The target is a toxin from a candidate division KSB1 bacterium, possibly a single domain of it.

Target sequence: MKKVSITPKARADLRDISRYTDQKWGRQQRFKYLKQLGDRFAFLAETPEMGKKRDEIVGAPFSYHEGRHVIFYRATAEGIEILRVLHDAMDFPRHFK

Starting binder sequence: DDDDDDDDDALAAQLDFEFRQFVFRFAERQAEKEGLGEDGWEKNPEVMEMFDAWAKLLESFDDDDDESEAEYLRRLLALFDDMKRRYGED

Backbone model:
Amino acid sequence: MKKVSITPKARADLRDISRYTDQKWGRQQRFKYLKQLGDRFAFLAETPEMGKKRDEIVGAPFSYHEGRHVIFYRATAEGIEILRVLHDAMDFPRHFK
Amino acid sequence: DDDDDDDDDALAAQLDFEFRQFVFRFAERQAEKEGLGEDGWEKNPEVMEMFDAWAKLLESFDDDDDESEAEYLRRLLALFDDMKRRYGED
Repeated sequence: MKKVSITPKARADLRDISRYTDQKWGRQQRFKYLKQLGDRFAFLAETPEMGKKRDEIVGAPFSYHEGRHVIFYRATAEGIEILRVLHDAMDFPRHFK
Repeated sequence: DDDDDDDDDALAAQLDFEFRQFVFRFAERQAEKEGLGEDGWEKNPEVMEMFDAWAKLLESFDDDDDESEAEYLRRLLALFDDMKRRYGED
């Protein structure tokens, strides 16, 4: 079974998404969207190569667009590690520190 | 420290996702019992309480504070154990 690890920075990204979507769309749509993101994490853990390798970003992570966000992750021996979940309008190189 | 601690570290690293999986597995089981579609979990007050507790905990997290991460993980583990005791058979 493939595993998904979530970094502290990615957890903070999800915290911010949870707040924003609750304000914008309400409680139930927030959880529906968080479920959508988590389902995608599980999918990427099984097939990490579906993402785009981002050699221009430090650490050369993979990226995958889901909804209004881009999931940044790296492959691990047992699955993936979610590095960031950033809004698709952000300047990714500057937000990867 | 020791190789015996590696399993605990791996579990802590996955705790967010494993708790999420538990909540949505429970939600899917409740929706099936009630004959509802995959979105039927939105009508179950117990599922919504679990999500609210998780969202509240997540909103307290401060990624600039190492103590906040340790406290978050302790609280999440306690929440997970409580939910497994009350709702889990799996």

All structures, and all effects of substitutions on binding, were computed rather than measured.

## Mutant 1: D16S/R20Y/F61I

In the starting binder, D16 formed a salt bridge with target R11, R20 formed one with target D39, and F61 lay against target P8, R11 and A12. Replacing all three was predicted to weaken binding. Both bridges vanished, and I61 reached R11 but not P8 or A12. Any of these losses could have contributed.

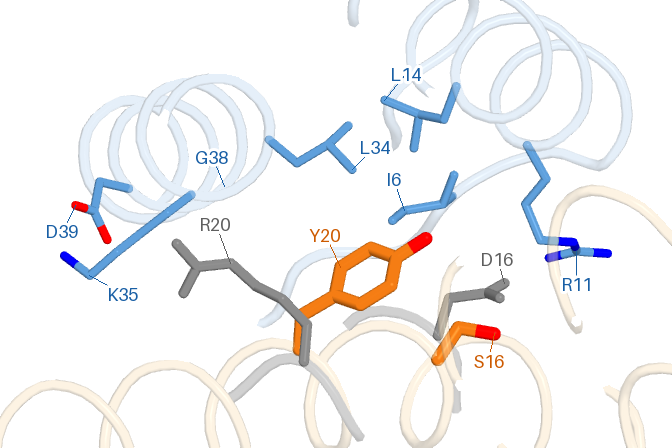
R20Y and D16S near target R11, K35 and D39, with old side chains in gray, new ones in orange and target residues in blue. Dashes in these pictures mark polar contacts in a single prediction; the description keeps to bonds found in a majority of the models.

## Mutant 2: A13G/F51E/Y72H

Binder A13 shared a backbone hydrogen bond with target I6, while F51 and Y72 rested on target F31 and R11, respectively. This mutant ranked far lower, and no reliable complex emerged. Placing a charge against the hydrophobic F31 ring was a plausible cause, though it was not tested alone.

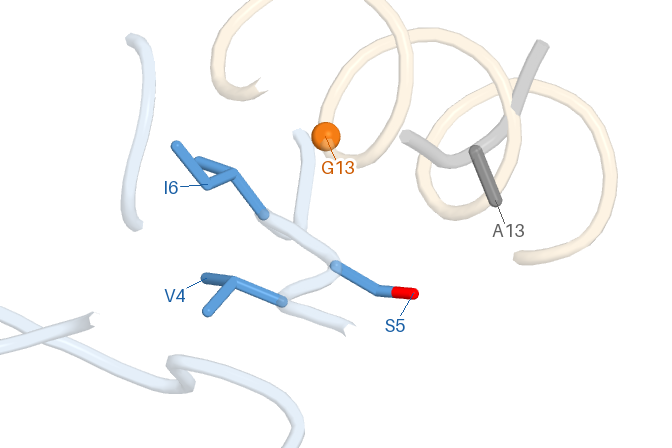
A13G laid onto the parent's pose, beside target V4, S5 and I6.

## Mutant 3: R20A/D52E/F61A/L73I

Binder R20 paired with target D39, and D52 with target R27 and R30. F61 covered the target's P8 patch, and L73 grazed its R11. Predicted binding was reduced. A20 and I73 made no stable contacts, E52 bridged only to R27, and A61 hardly reached the target, probably being too small to replace a ring.

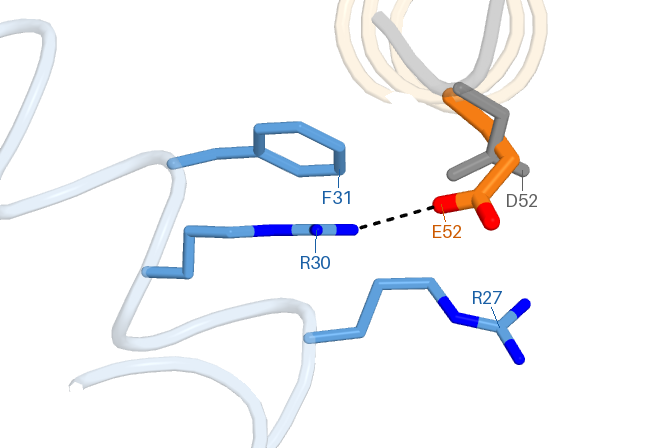
D52E with target R27, R30 and F31.

## Mutant 4: Q14M/D16Q/F51Y/E69L

Binder Q14 touched target K3, F51 touched target F31, and both D16 and E69 formed salt bridges with target R11. The modelled interaction became much weaker, leaving the binder's position uncertain. Removing both acidic partners of R11 may have been costly, as may adding a hydroxyl beside F31.

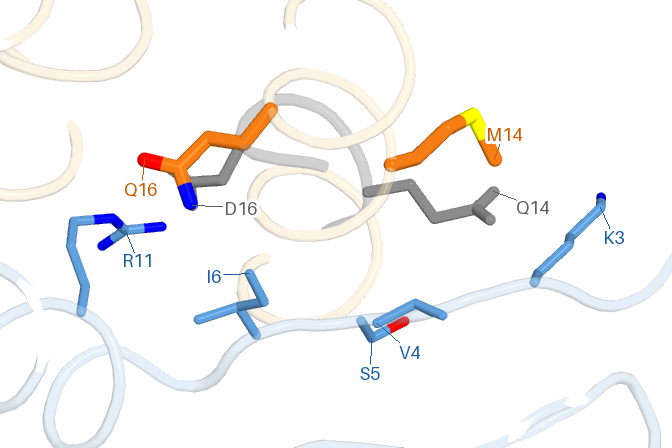
Q14M and D16Q superimposed on the parent's pose, near target K3, I6 and R11.

## Mutant 5: Q14E/E42L/E59D

Binder Q14 sat against target K3, the loop residue E42 engaged target Q28 and K32, and E59 in the second helix contacted target R19 and R30. Together, the substitutions were predicted to strengthen binding, and this mutant became the parent sequence.

L42 now leaned on Q28 and K32, D59 kept the R30 salt bridge, and binder F24 gained contact with target L34. Better nonpolar packing may have outweighed E14's unfavorable approach to target E78 and the loss of binder D16's bridge to R11.

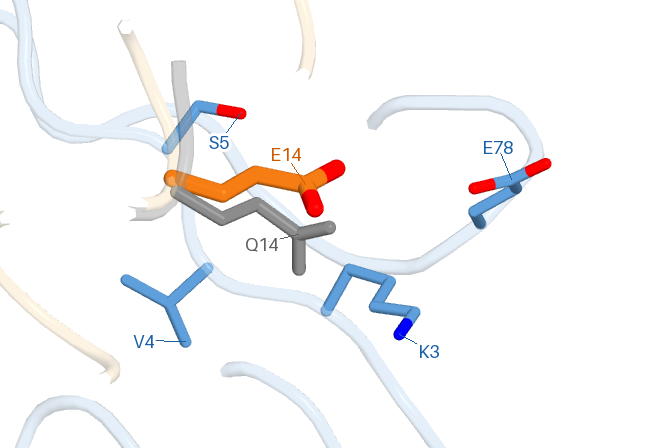
Q14E alongside target K3, S5 and E78.

## Mutant 6: A13Y/F17M/F61E

In the new parent, A13 hydrogen-bonded to target I6, F17 nestled among target V4, I6, F41 and A42, and F61 lay on target R15. Predicted binding fell sharply. Y13 lost the backbone bond, and M17 reached only V4 and I6. New salt bridges from E61 to target R11 and R15 apparently could not compensate.

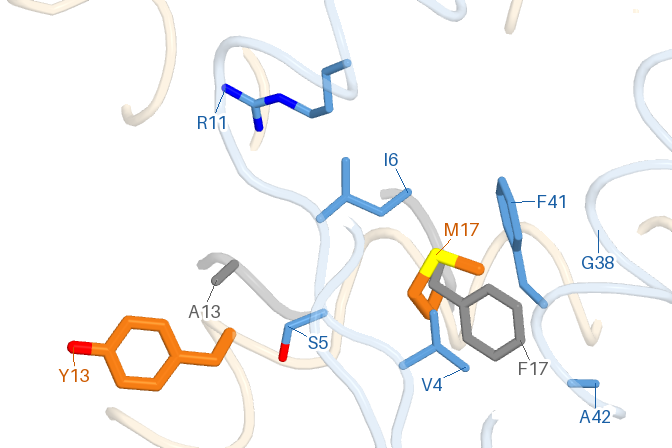
F17M and A13Y among target V4, I6, F41 and A42.

## Mutant 7: A13G/D16Q/R20D/F51V

Binder A13 held the backbone of target I6, D16 touched target I6 and R11, R20 touched target L14, and F51 met target F31. The mutant ranked higher, so all four substitutions joined the parent sequence.

G13 kept the backbone bond, Q16 hydrogen-bonded to R11, and D20 made little contact. V51 stayed on F31, joined by binder V23 and F24, while binder A10 gained a backbone hydrogen bond to target S5. Smaller side chains may have let the first helix settle closer. A13G and D16Q had both appeared in much lower-ranked mutants, showing how little a combined result says about each member.

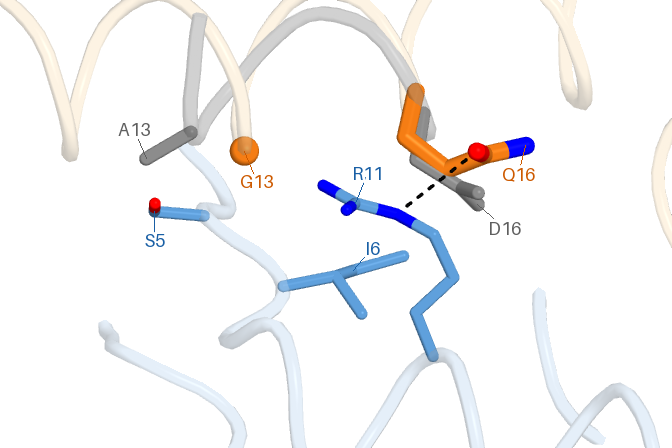
A13G and D16Q next to target S5, I6 and R11.

## Mutant 8: G13I/L42V/E69P/Y72K

Binder G13 bonded to target I6 and L42 touched target Q28, while E69 and Y72 met target R11 from the third helix. These substitutions were expected to hurt binding badly, and the complex could not be modelled with confidence. Isoleucine may have crowded the target strand, proline may have disturbed the helix, and lysine may have repelled R11.

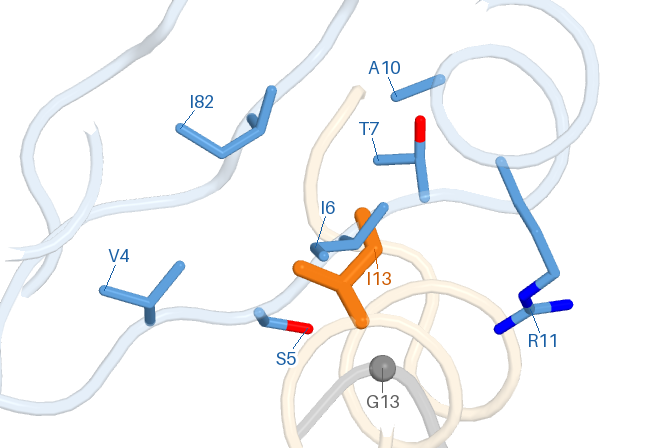
G13I placed on the parent's pose, near target V4, S5, I6 and T7.

## Mutant 9: A12V/F24L/W54F/F61L

Binder A12 only brushed target R11, but F24 and W54 both covered target F31 and L34, and F61 covered the P8 patch. The mutant ranked far below its parent. Without a trustworthy bound structure, the likeliest explanation was that shrinking three aromatic side chains removed too much packing.

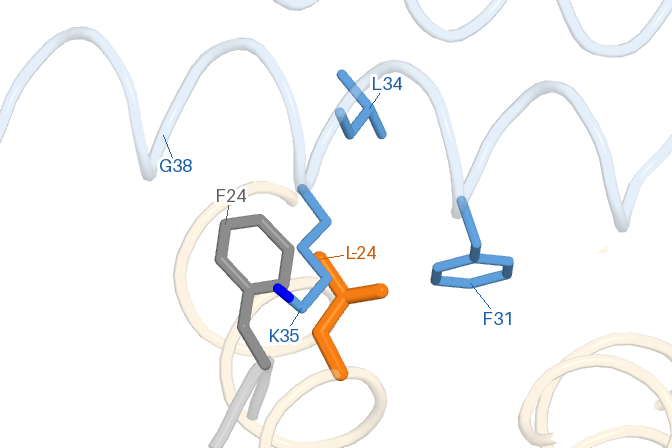
F24L facing target F31, L34 and K35.

## Mutant 10: E14R/F17N/Q21M/F61Y

Binder E14 touched target S5, F17 filled the hydrophobic site around target F41, Q21 skimmed target G38 and D39, and F61 sat by target P8. The modelled interaction weakened. M21 gained packing against G38, but R14 scarcely met S5, N17 lost F41 and A42, and Y61 shifted onto target R15. Binder G13's backbone bond also disappeared. A short polar group probably suited the F17 site poorly.

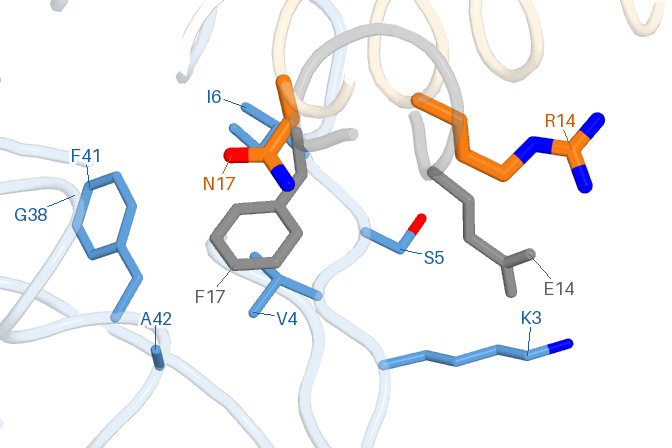
F17N and E14R with target V4, S5, I6 and F41.

## Mutant 11: F17A/F24E/W54N/L58D

Binder F17 occupied the site by target F41, F24 and W54 shared target F31 and L34, and L58 lay along target R15 and S18. Predicted binding was greatly reduced, with no dependable placement of the binder. Swapping these hydrophobic residues for small or polar ones likely stripped the interface's core, and perhaps destabilized the binder too.

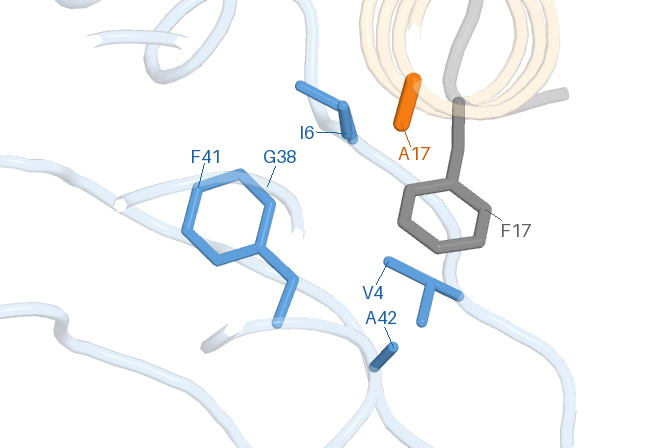
F17A overlaid on the parent's pose, among target V4, I6, F41 and A42.

## Mutant 12: A10R/A55L/E69D

Binder A10 made a backbone hydrogen bond to target S5, A55 just reached target R30, and E69 touched target P8 while pairing with R11. This combination ranked lower. R10 preserved the backbone bond and L55 added contacts with target R27 and R30, but D69 had no lasting contact. Aspartate kept the charge yet may have been too short to reach R11.

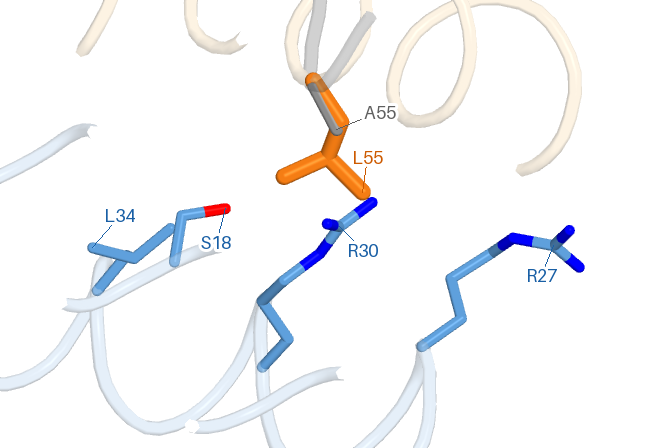
A55L near target S18, R27, R30 and L34.

## Mutant 13: E14Q/Q21M/L42E/V51Y

Binder E14, L42 and V51 rested on target S5, Q28 and F31, respectively, and Q21 lightly touched target G38 and D39. The substitutions were expected to hurt binding. Q14 made only glancing contacts, though M21 met G38, E42 hydrogen-bonded to Q28, and Y51 hydrogen-bonded to target R27 and R30. Binder Q16 lost its bond to target R11, but these mixed changes did not clearly explain the result.

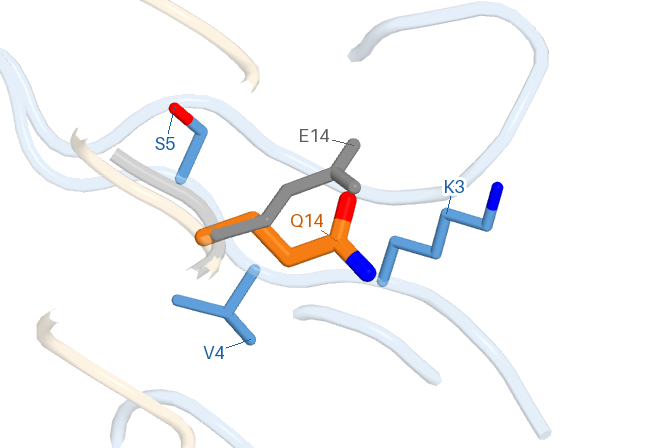
E14Q beside target K3, V4 and S5.

## Mutant 14: F17N/Q21R/A55L

Binder F17 spanned target V4, I6, F41 and A42, whereas Q21 and A55 made only marginal contacts. The modelled interaction grew far weaker. R21 formed a salt bridge with target D39 and L55 reached target R27 and R30, but N17 again lost F41 and A42, and binder L58 came off target R15 and S18. The added contacts seemingly could not replace that packing.

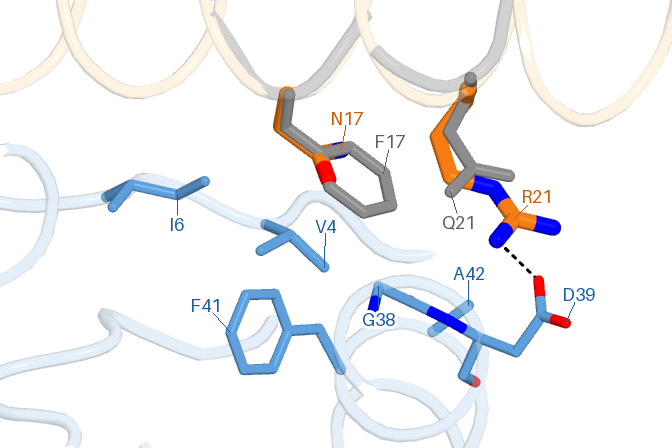
F17N and Q21R with target I6, G38, D39 and F41.

## Mutant 15: A10N/F17I/F24Y/L58Q

Binder A10 bonded to target S5, F17 and F24 occupied the patches around target F41 and F31, and L58 contacted target R15 and S18. The mutant was predicted to weaken binding severely and gave no convincing complex. A changed shape at position 17 or added polarity at 24 and 58 could have been responsible.

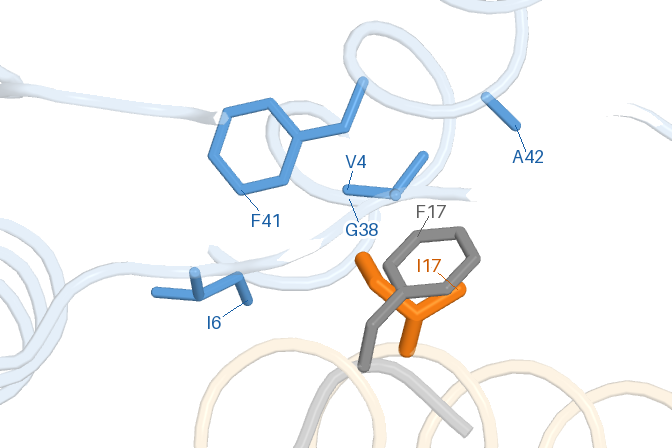
F17I mapped onto the parent's pose, near target V4, I6, F41 and A42.

## Mutant 16: F17Y/E38D/L58I

Binder F17 sat in its hydrophobic site, E38 grazed target K32 and K35, and L58 touched target R15 and S18. Predicted binding dropped. Y17 lost target A42, I58 lost S18, and D38 made no persistent contact. Nearby, binder D59 lost hydrogen bonds to target S18 and R19. Even conservative substitutions appeared to disturb the fit.

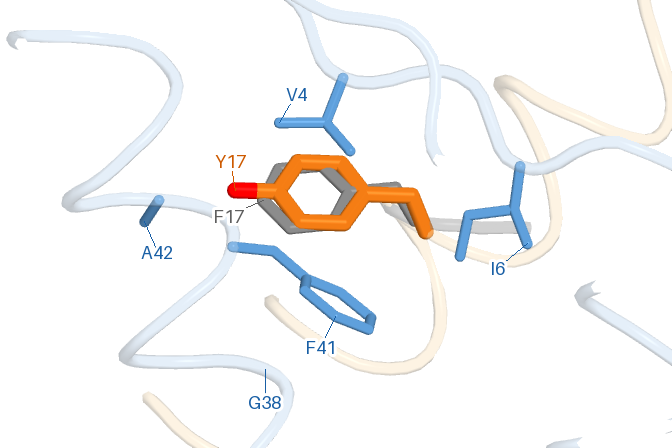
F17Y surrounded by target V4, I6, F41 and A42.

## The best design and its lessons

Mutant 7 was the best overall and ranked far higher than the starting binder, with a confidently predicted interface. It carried A13G/Q14E/D16Q/R20D/E42L/F51V/E59D.

Final binder sequence: DDDDDDDDDALAGELQFEFDQFVFRFAERQAEKEGLGEDGWLKNPEVMEMVDAWAKLLDSFDDDDDESEAEYLRRLLALFDDMKRRYGED

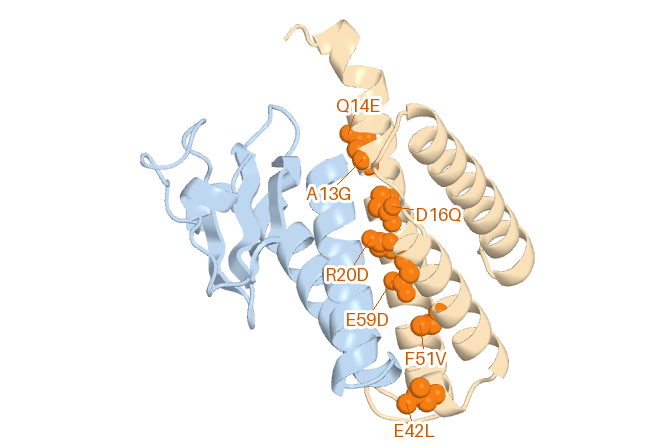
The final complex, with the target in pale blue, the binder in pale orange and side chains that differ from the start as orange spheres.

Because substitutions always came in groups, the preferences at each position remain inferences. The predictions favored aromatic anchors on the binder: F17 against target V4, I6, F41 and A42; F24 and W54 over target F31 and L34; and F61 on target P8, R11 and A12. Every mutant that replaced one of them, or binder L58, ranked lower.

Around these anchors, the predictions favored a tiny residue at binder position 13, allowing a backbone bond to target I6, and a nonpolar one at 51. Acidic residues matched the target's arginines, with binder D52 meeting R27, D59 meeting R30, D63 meeting R15 and E69 meeting R11. The changes to avoid were bulk at 13, polarity at 51, a shorter or uncharged residue at 69, and above all trading an aromatic anchor for extra salt bridges.